An isoleucine wedged between two aspartates is the most distinctive residue of this site on the DUF3558 domain-containing protein from Amycolatopsis, the target here. It places a greasy side chain in the middle of an acidic loop. The binder is a helical minibinder of 88 residues.

Target sequence: MQPAANGPADACASATKARLEAALKADKQLSRSLLVDSKGLQRIKCVAPWAFAHFSNDIDGGNVLFAYRNGTWIAQTGGTGDLCEKVPVAIAAKLCYQD

Starting binder: MRYREKAERVYERVSRARSEEERKREMREISREFRELERSRDPREREFARLFREFKREFILILRSGRGDEEIERALEAFLAKAYRVDQ

Folding the sequences together gives this model.
């Protein structure tokens, strides 16, 4: 039986607030445009290889989409628009559109 | 509705606010009203939405720095001027 150390379960176990916030900060252009407040990312959801989190700023807020690639989380897009256009429909239903 | 008119309404609502809290409340409402423009297929609507996000970003930075009404007024004027060009 092949080890699942780098499989979907490992990906979501690593989708922590701290790691996703670091992934966002690594994208300088995105992090500067979102102006996430001191509460950071909230209401984190994960359906591997995707993660989705909410943020707020002084006025309103939005969401950020992350993808797990090569053992690490990478920020993909963020804001108030439709972030999950490229996410497979079954995953997007659970991740992006579920209340 | 023309984008100049949308920007003038933003200017009016934000500049008429009598307190920082009222100004934030107005910005929240305006941001909600403009949310659908971000997903528009019309490139001019997307450009207007981008300009408003830029203004919203500047507005937040001014608030966080404790800067005052003069800086908000300048940011409003810059936004209005840019929005005027979208109509052209």
């Amino acid at each position: 039986m092949q080890p699942a150390a780098n499989g979907p379960a490992d990906a979501c176990a690593s989708a922590t607030k701290a790691r996703l916030e670091a992934a966002l900060k690594a994208d300088k252009q995105l992090s500067r445009s979102l102006l996430v407040d001191s509460k950071g990312l909230q209401r984190i959801k994960c359906v591997a290889p995707w993660a989705f989190a909410h943020f707020s700023n002084d006025i309103d807020g939005g969401n950020v989409l992350f993808a797990y690639r090569n053992g690490t989380w990478i920020a993909q897009t963020g804001g108030t628009g439709d972030l999950c256009e490229k996410v497979p429909v079954a995953i997007a239903a659970k991740l992006c559109y579920q209340d | 509705m023309r984008y100049r008119e949308k920007a003038e309404r933003v200017y009016e609502r934000v500049s008429r606010a009598r307190s920082e809290e009222e100004r934030k409340r107005e910005m929240r409402e305006i941001s909600r009203e403009f949310r659908e423009l971000e997903r528009s297929r019309d490139p001019r609507e997307r450009e207007f939405a981008r300009l408003f996000r830029e203004f919203k970003r500047e507005f937040i930075l001014i608030l966080r720095s404790g800067r005052g009404d003069e800086e908000i007024e300048r940011a409003l004027e810059a936004f209005l001027a840019k929005a005027y060009r979208v109509d052209q």

All structures and outcomes here are computed, so they are plausible predictions that no measurement has verified. At the start, binder helices 2 and 3 close around that isoleucine, target I59, while helix 3 also covers target L35. Swaps always refer to binder residues. Each variant is built on and compared with the reference, the best design so far, and its swaps carry forward only if it becomes the new reference.

## Variant 1: M27Q

M27Q is predicted to render the binder less potent at binding the target. Both side chains lie against target I59 from helix 2. The contact survives, but a polar amide probably makes a poorer partner for isoleucine than the nonpolar methionine does.

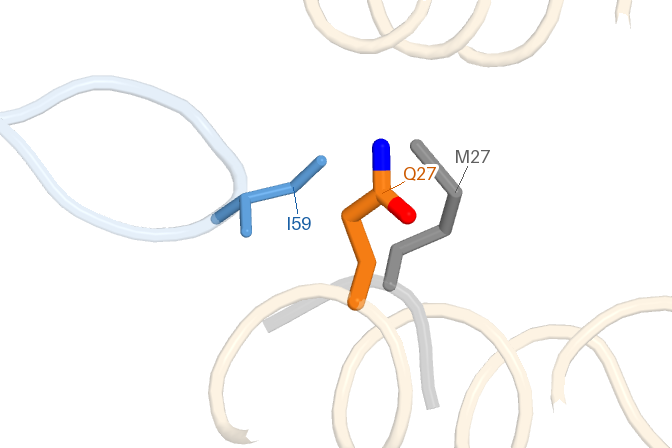
M27Q beside target I59, with the old side chain gray, the new one orange and target residues blue. These views use one predicted model apiece and draw its polar contacts as dashes; a bond that most other predictions lack is treated as absent in the text.

## Variant 2: K24L

K24L is flagged as probably binding tighter than the reference, and takes its place. On helix 2, the lysine touches target I59, whereas the leucine rests on target D58, as binder L63 now does. Binder R28 and R57 lose hydrogen bonds to the target backbone, and R64 stops packing on D58. A nonpolar side chain may suit this edge of the interface well enough to outweigh those losses.

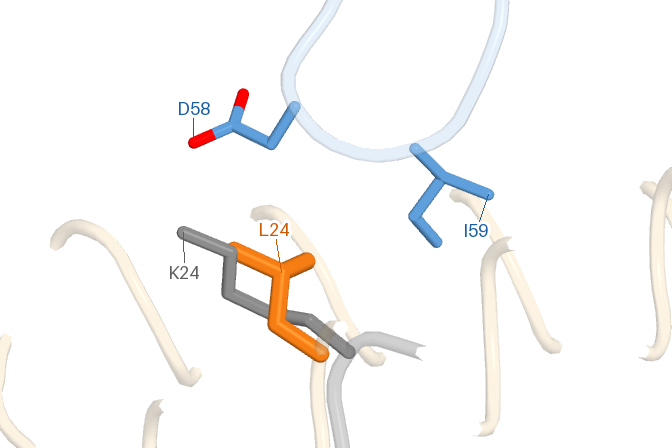
K24L with target D58 and I59.

## Variant 3: S31A, R46K, R57I

With S31A, R46K and R57I, predicted affinity is higher, and this variant becomes the reference. On helix 2, position 31 gives up a hydrogen bond to target D60. On helix 3, position 57 trades a hydrogen bond to the backbone of target S33 for packing against that residue, and stays on target L35. Position 46 makes no lasting contact. Isoleucine against leucine is a plausible source of the gain, but the swaps are not separated.

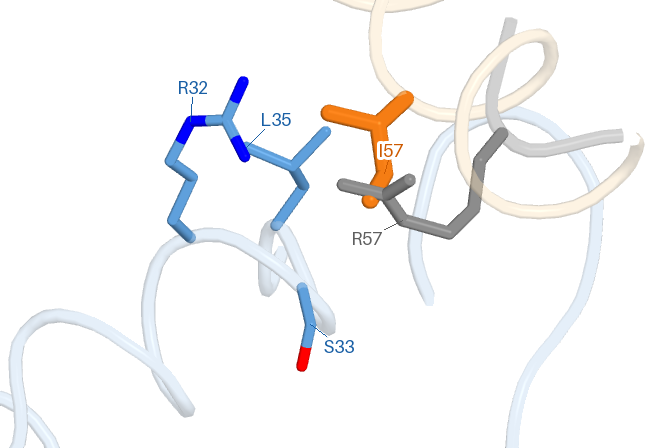
R57I with target R32, S33 and L35.

## Variant 4: I60L, R64K

The modeled complex suggests that I60L with R64K, both on helix 3, loosens binding. The leucine keeps target L35, N57 and I59 but loses D58, as does binder L63. The lysine still touches target L35, without the arginine's hydrogen bond to its backbone or the salt bridge to D58. New salt bridges from binder R41 and K46 to target D82 and E85 apparently do not compensate.

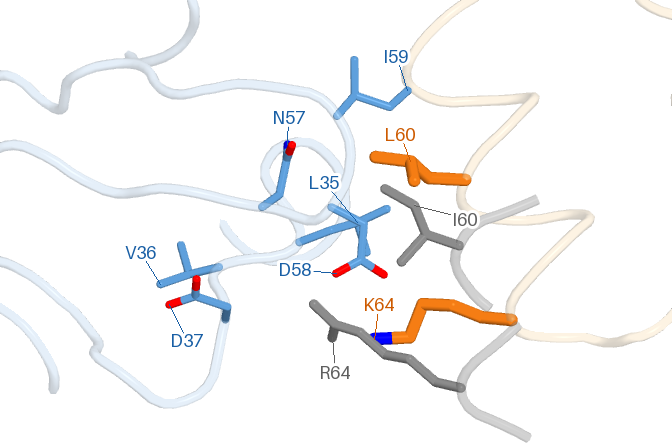
I60L and R64K with target L35, V36 and N57 to I59.

## Variant 5: S15T, D42E, A49G

As a result of S15T, D42E and A49G, predicted affinity is neither clearly gained nor lost, and the reference stays. These positions, in helix 1, a loop and helix 3, have no stable target contact before or after. Added packing of binder L24 on target I59 and binder K56 on target D60 brings no evident benefit.

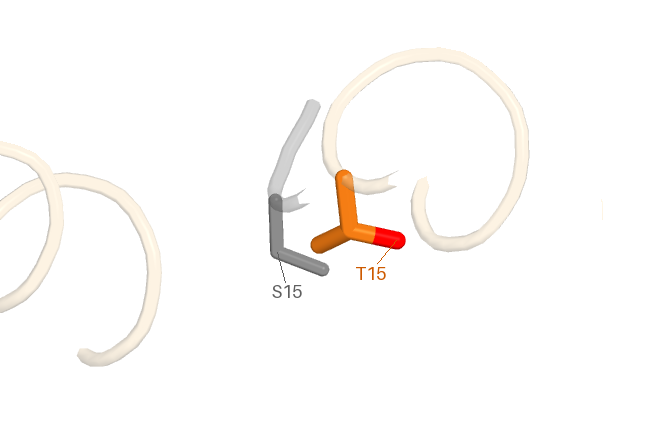
S15T, with no target residue near enough to draw.

## Variant 6: L24G, F59N, R64Q

In the L24G, F59N, R64Q variant, predicted recognition of the target is far poorer. The binder has no reliable placement, so its new contacts cannot be read. In the reference, binder L24 rests on target D58, F59 on target I59, and R64 links target L35 and D58. Stripping nonpolar surface and a positive charge together probably leaves too little to hold the loop.

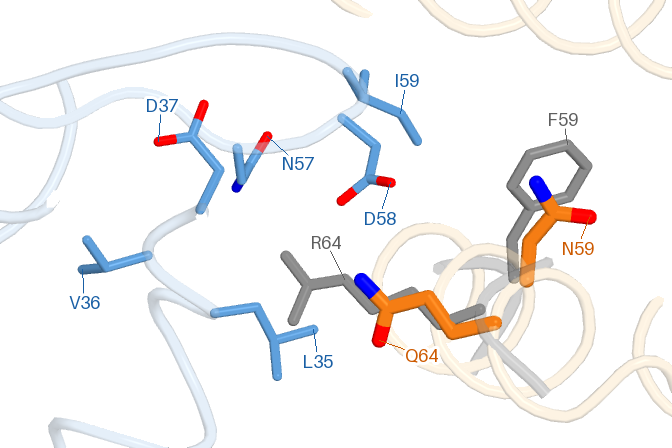
R64Q and F59N laid onto the earlier pose, near target L35 and N57 to I59.

## Variant 7: M1P

M1P is expected to leave the binder about as potent as the reference, and is not kept. Neither residue at the binder's N-terminus makes lasting contact with the target, which fits the lack of effect.

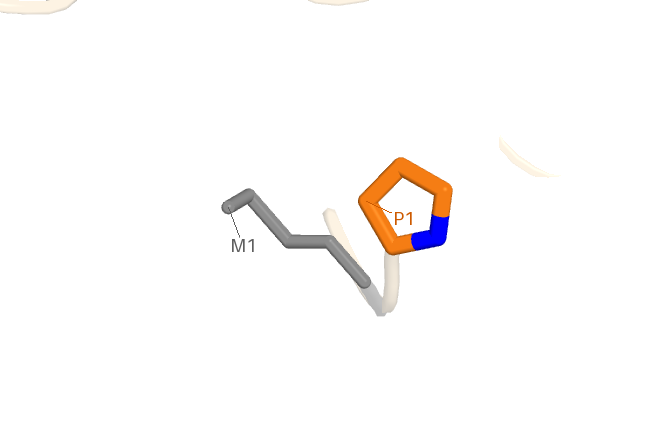
M1P, with the old binder laid onto the new pose and no target residue near enough to draw.

## Variant 8: E20P, R50A

E20P with R50A is flagged as a probably tighter binder and becomes the reference. Neither position, on helices 2 and 3 respectively, holds the target before or after. Elsewhere, binder R41 gains a salt bridge to target D82 and packs on E85, while binder L24 eases off target D58 and binder E38 nears the like charge of target D60. The R41 contacts may help, but how these swaps would bring them about is unclear.

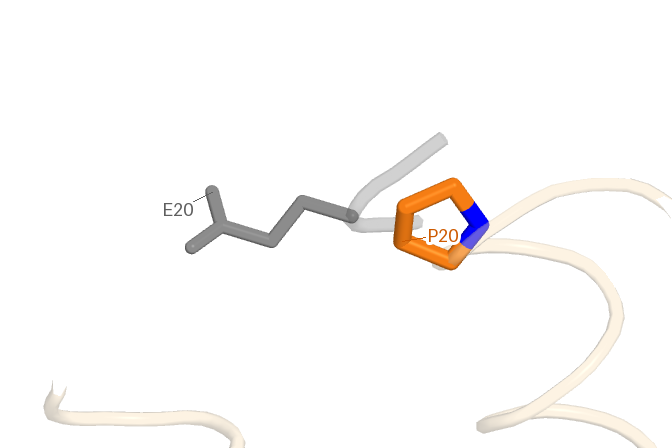
E20P, with no target residue close enough to show.

## Variant 9: R4E, R74A

For R4E with R74A, predicted affinity is similar, so the reference stands. These positions on helices 1 and 4 have no steady hold on the target, and their charges seem to matter little. Binder R53 loses a hydrogen bond to target T80 without apparent cost.

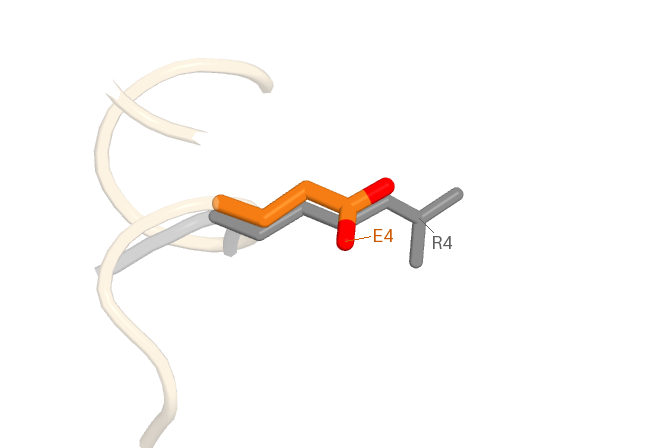
R4E, with no target residue within drawing range.

## Variant 10: R53N

The model suggests that R53N weakens binding. The arginine reaches from helix 3 to hydrogen-bond with target T80, which the shorter asparagine only grazes. Binder R41 also loses its salt bridge to target E85. Since variant 9 drops the T80 bond harmlessly, the arginine's reach and charge near an acidic surface may matter more than that bond alone.

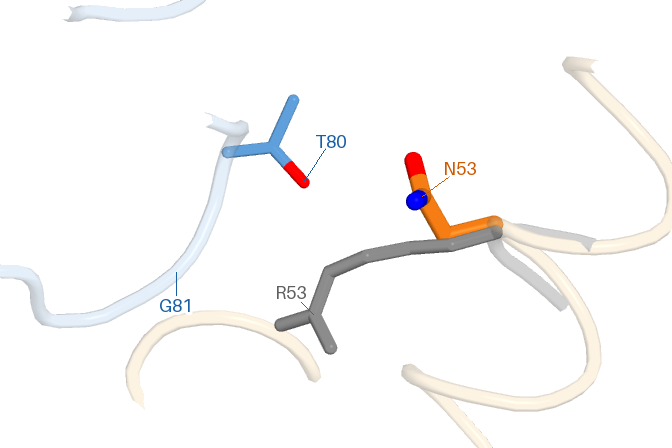
R53N with target T80 and G81.

## Variant 11: R25E, E36P, E71A

With R25E, E36P and E71A, predicted affinity is lost. None of these positions contacts the target steadily, yet binder R41, K46 and R53 lose polar links to target Y97, E85 and T80 respectively, while binder R39 settles on target G81. A proline within helix 2 could distort it and shift these side chains, though the other swaps may contribute.

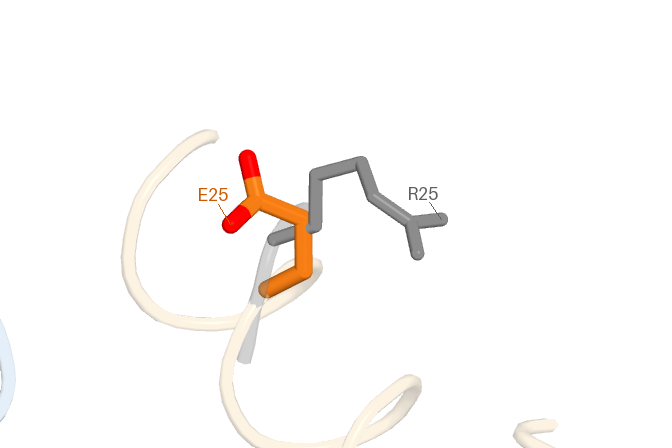
R25E, with no target residue near enough to draw.

## Variant 12: R28N, E38H, I60Q

In the R28N, E38H, I60Q variant, predicted recognition is much poorer, and the model finds no convincing way to seat the binder. In the reference, binder R28 holds the backbone of target D58 and packs on I59, while binder E38 hydrogen-bonds to target T80. Binder I60 spans target L35 and N57 to I59. Making that central position polar is a likely cause, but it is not tested alone.

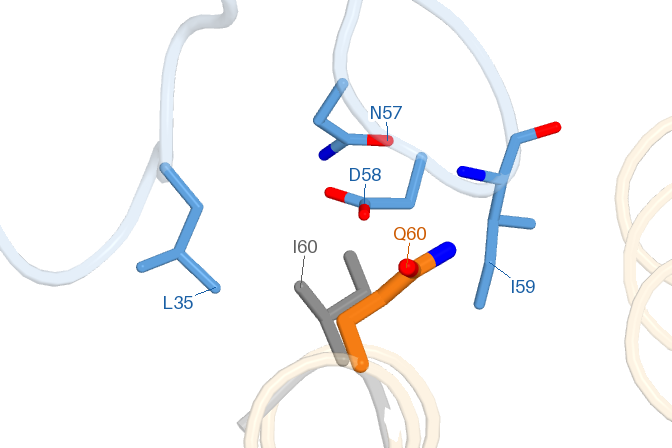
I60Q laid onto the earlier pose, with target L35, N57, D58 and I59.

## Variant 13: L61V, R64S

L61V with R64S is predicted to make the binder far less potent. Both swaps shorten helix 3 side chains. The valine hardly reaches target L35, and the serine supplies neither the hydrogen bond to the L35 backbone nor the salt bridge to target D58. Binder I60 and L63 also come off D58, suggesting that this whole stretch of helix loses its grip.

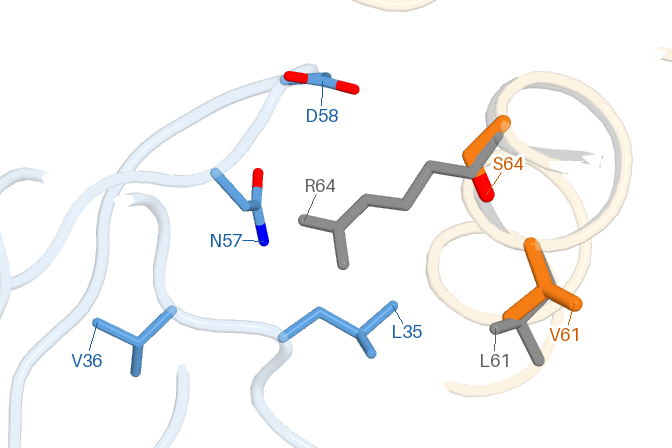
R64S and L61V with target L35, V36, N57 and D58.

## Variant 14: R28H, R53I

R28H with R53I is flagged as probably binding more loosely. The histidine preserves the arginine's packing on target I59 and hydrogen-bonds to the backbone of both D58 and I59. The isoleucine only brushes target T80, losing the hydrogen bond there. This echoes R53N, although both swaps also remove positive charge facing an acidic site.

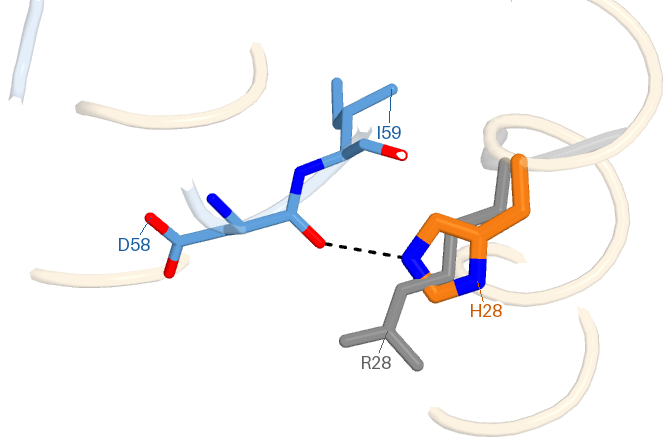
R28H with target D58 and I59.

## Variant 15: L24Q, K56R

For L24Q with K56R, predicted affinity is lower. The glutamine adds a hydrogen bond to the backbone of target D58, which the leucine only skims. On helix 3, the arginine retains the lysine's packing on target I59 and salt bridge to D60. The local contacts do not explain the drop, but further away binder R41 loses its bridge to target D82 and its packing on E85.

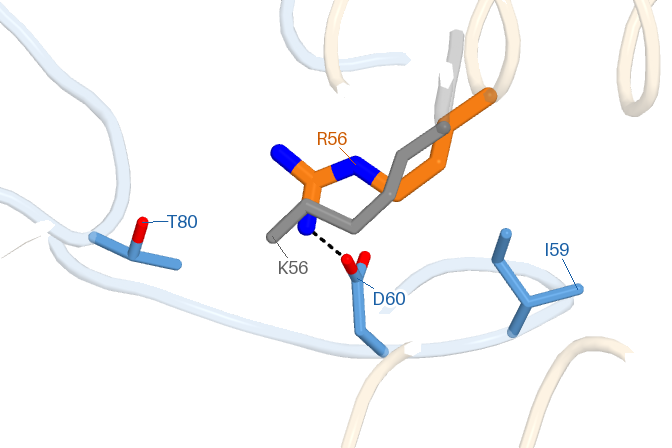
K56R with target I59, D60 and T80.

## Variant 16: L24Y, R28E, R64S

The model suggests that L24Y, R28E and R64S together greatly loosen binding, leaving no trustworthy pose. The swaps remove two arginines that hold target D58 in the reference, one by its backbone and one by its charge. They also put an acid and a bulky ring beside that loop, so repulsion and crowding may add to the loss.

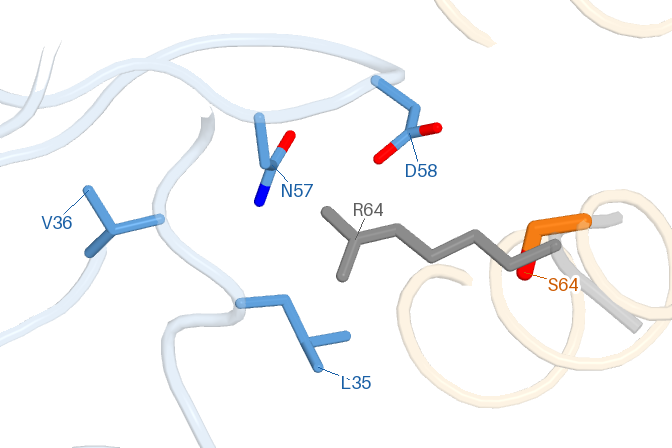
R64S laid onto the earlier pose, with target L35, V36, N57 and D58.

## Variant 17: E38Y, K46A, F59H

E38Y, K46A and F59H bring a large loss of predicted affinity. The tyrosine packs on target T80 in place of a hydrogen bond, and the alanine cannot keep the lysine's salt bridge to target E85. The histidine still meets target I59, but with a more polar ring. Binder R41 also loses contacts with target D82, E85 and Y97. Any relief from removing the acid near target D60 seems outweighed.

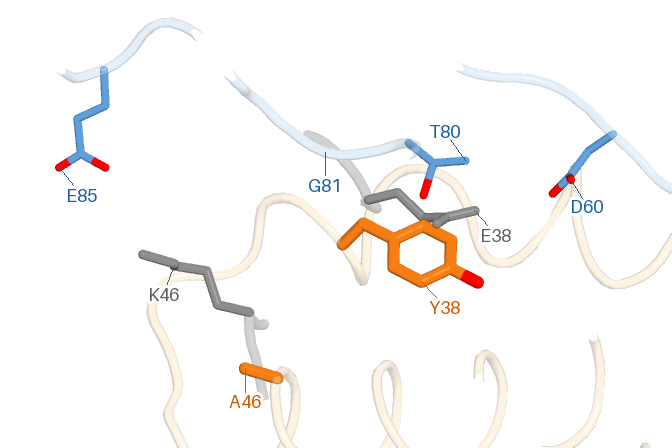
E38Y and K46A with target D60, T80, G81 and E85.

## Variant 18: R28K, R41K, R53N

In the R28K, R41K, R53N variant, predicted recognition is poorer. Binder K28 stays on target I59 but drops the hydrogen bond to the D58 backbone. In the binder's loop, K41 keeps none of the arginine's contacts with target D82, E85 and Y97. Binder N53 leaves target T80, and K46 loses target E85. Lysine seems unable to reproduce arginine's hydrogen bonding here, though R53N alone is already unfavorable.

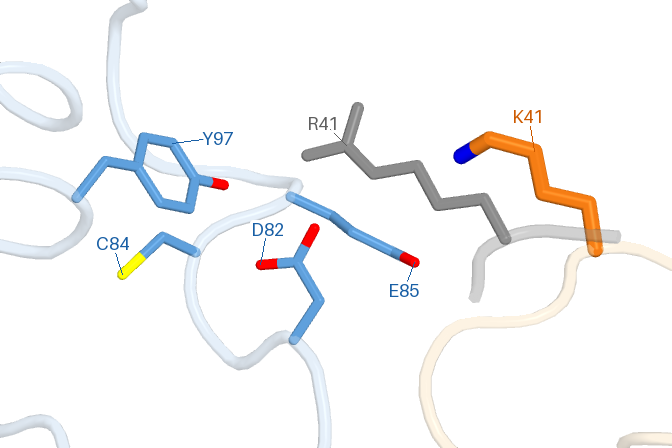
R41K with target D82, C84, E85 and Y97.

## Variant 19: F59I, I60L

F59I with I60L is expected to make the binder less potent. Binder position 59 no longer reaches target I59, while the leucine at 60 keeps the isoleucine's partners. Binder R53 and R64 lose hydrogen bonds to target T80 and the L35 backbone, and binder L63 leaves target D58. The missing ring is a plausible cause, but I60L also appears in the weaker variant 4.

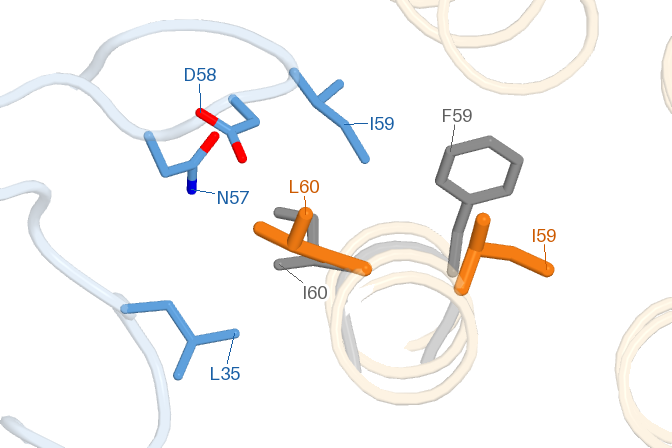
I60L and F59I with target L35, N57, D58 and I59.

## The final design

The best design is variant 8, which carries E20P, K24L, S31A, R46K, R50A and R57I. It is predicted to bind far better than the start, with a confidently modeled interface.

Final binder: MRYREKAERVYERVSRARSPEERLREMREIAREFRELERSRDPREKEFAALFREFKIEFILILRSGRGDEEIERALEAFLAKAYRVDQ

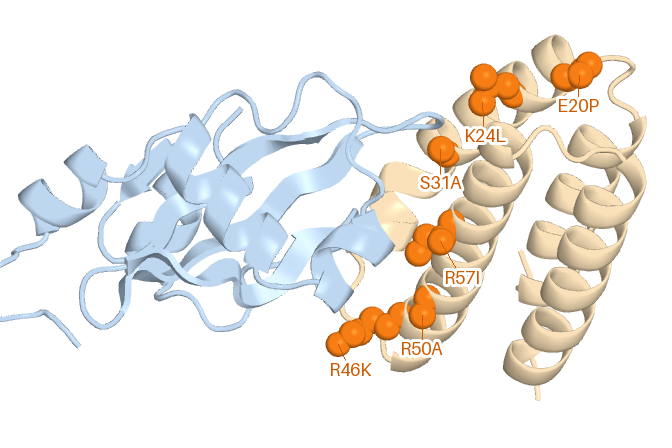
The final complex, with the target pale blue, the binder pale orange and side chains that differ from the start as orange spheres.

## What the target wants

The predictions favor nonpolar cover for target I59 and L35. Binder M27, F59 and I60 enclose I59, while I57, I60 and L61 cover L35. Leucine is preferred to lysine at binder position 24, on the edge of this patch.

Around that core, the models favor long, positive side chains. Binder R64 joins the backbone of target L35 to the D58 side chain, R28 holds the D58 backbone, and K56 pairs with target D60. Further out, binder R41 and K46 engage the target patch of D82, E85 and Y97, and R53 reaches T80.

The predictions argue against polar or smaller residues in the core, shortening those arginines, assuming lysine can stand in for them, and placing proline at binder position 36. Of the unfavorable swaps, only M27Q and R53N are tested alone, so these warnings rest mostly on combinations.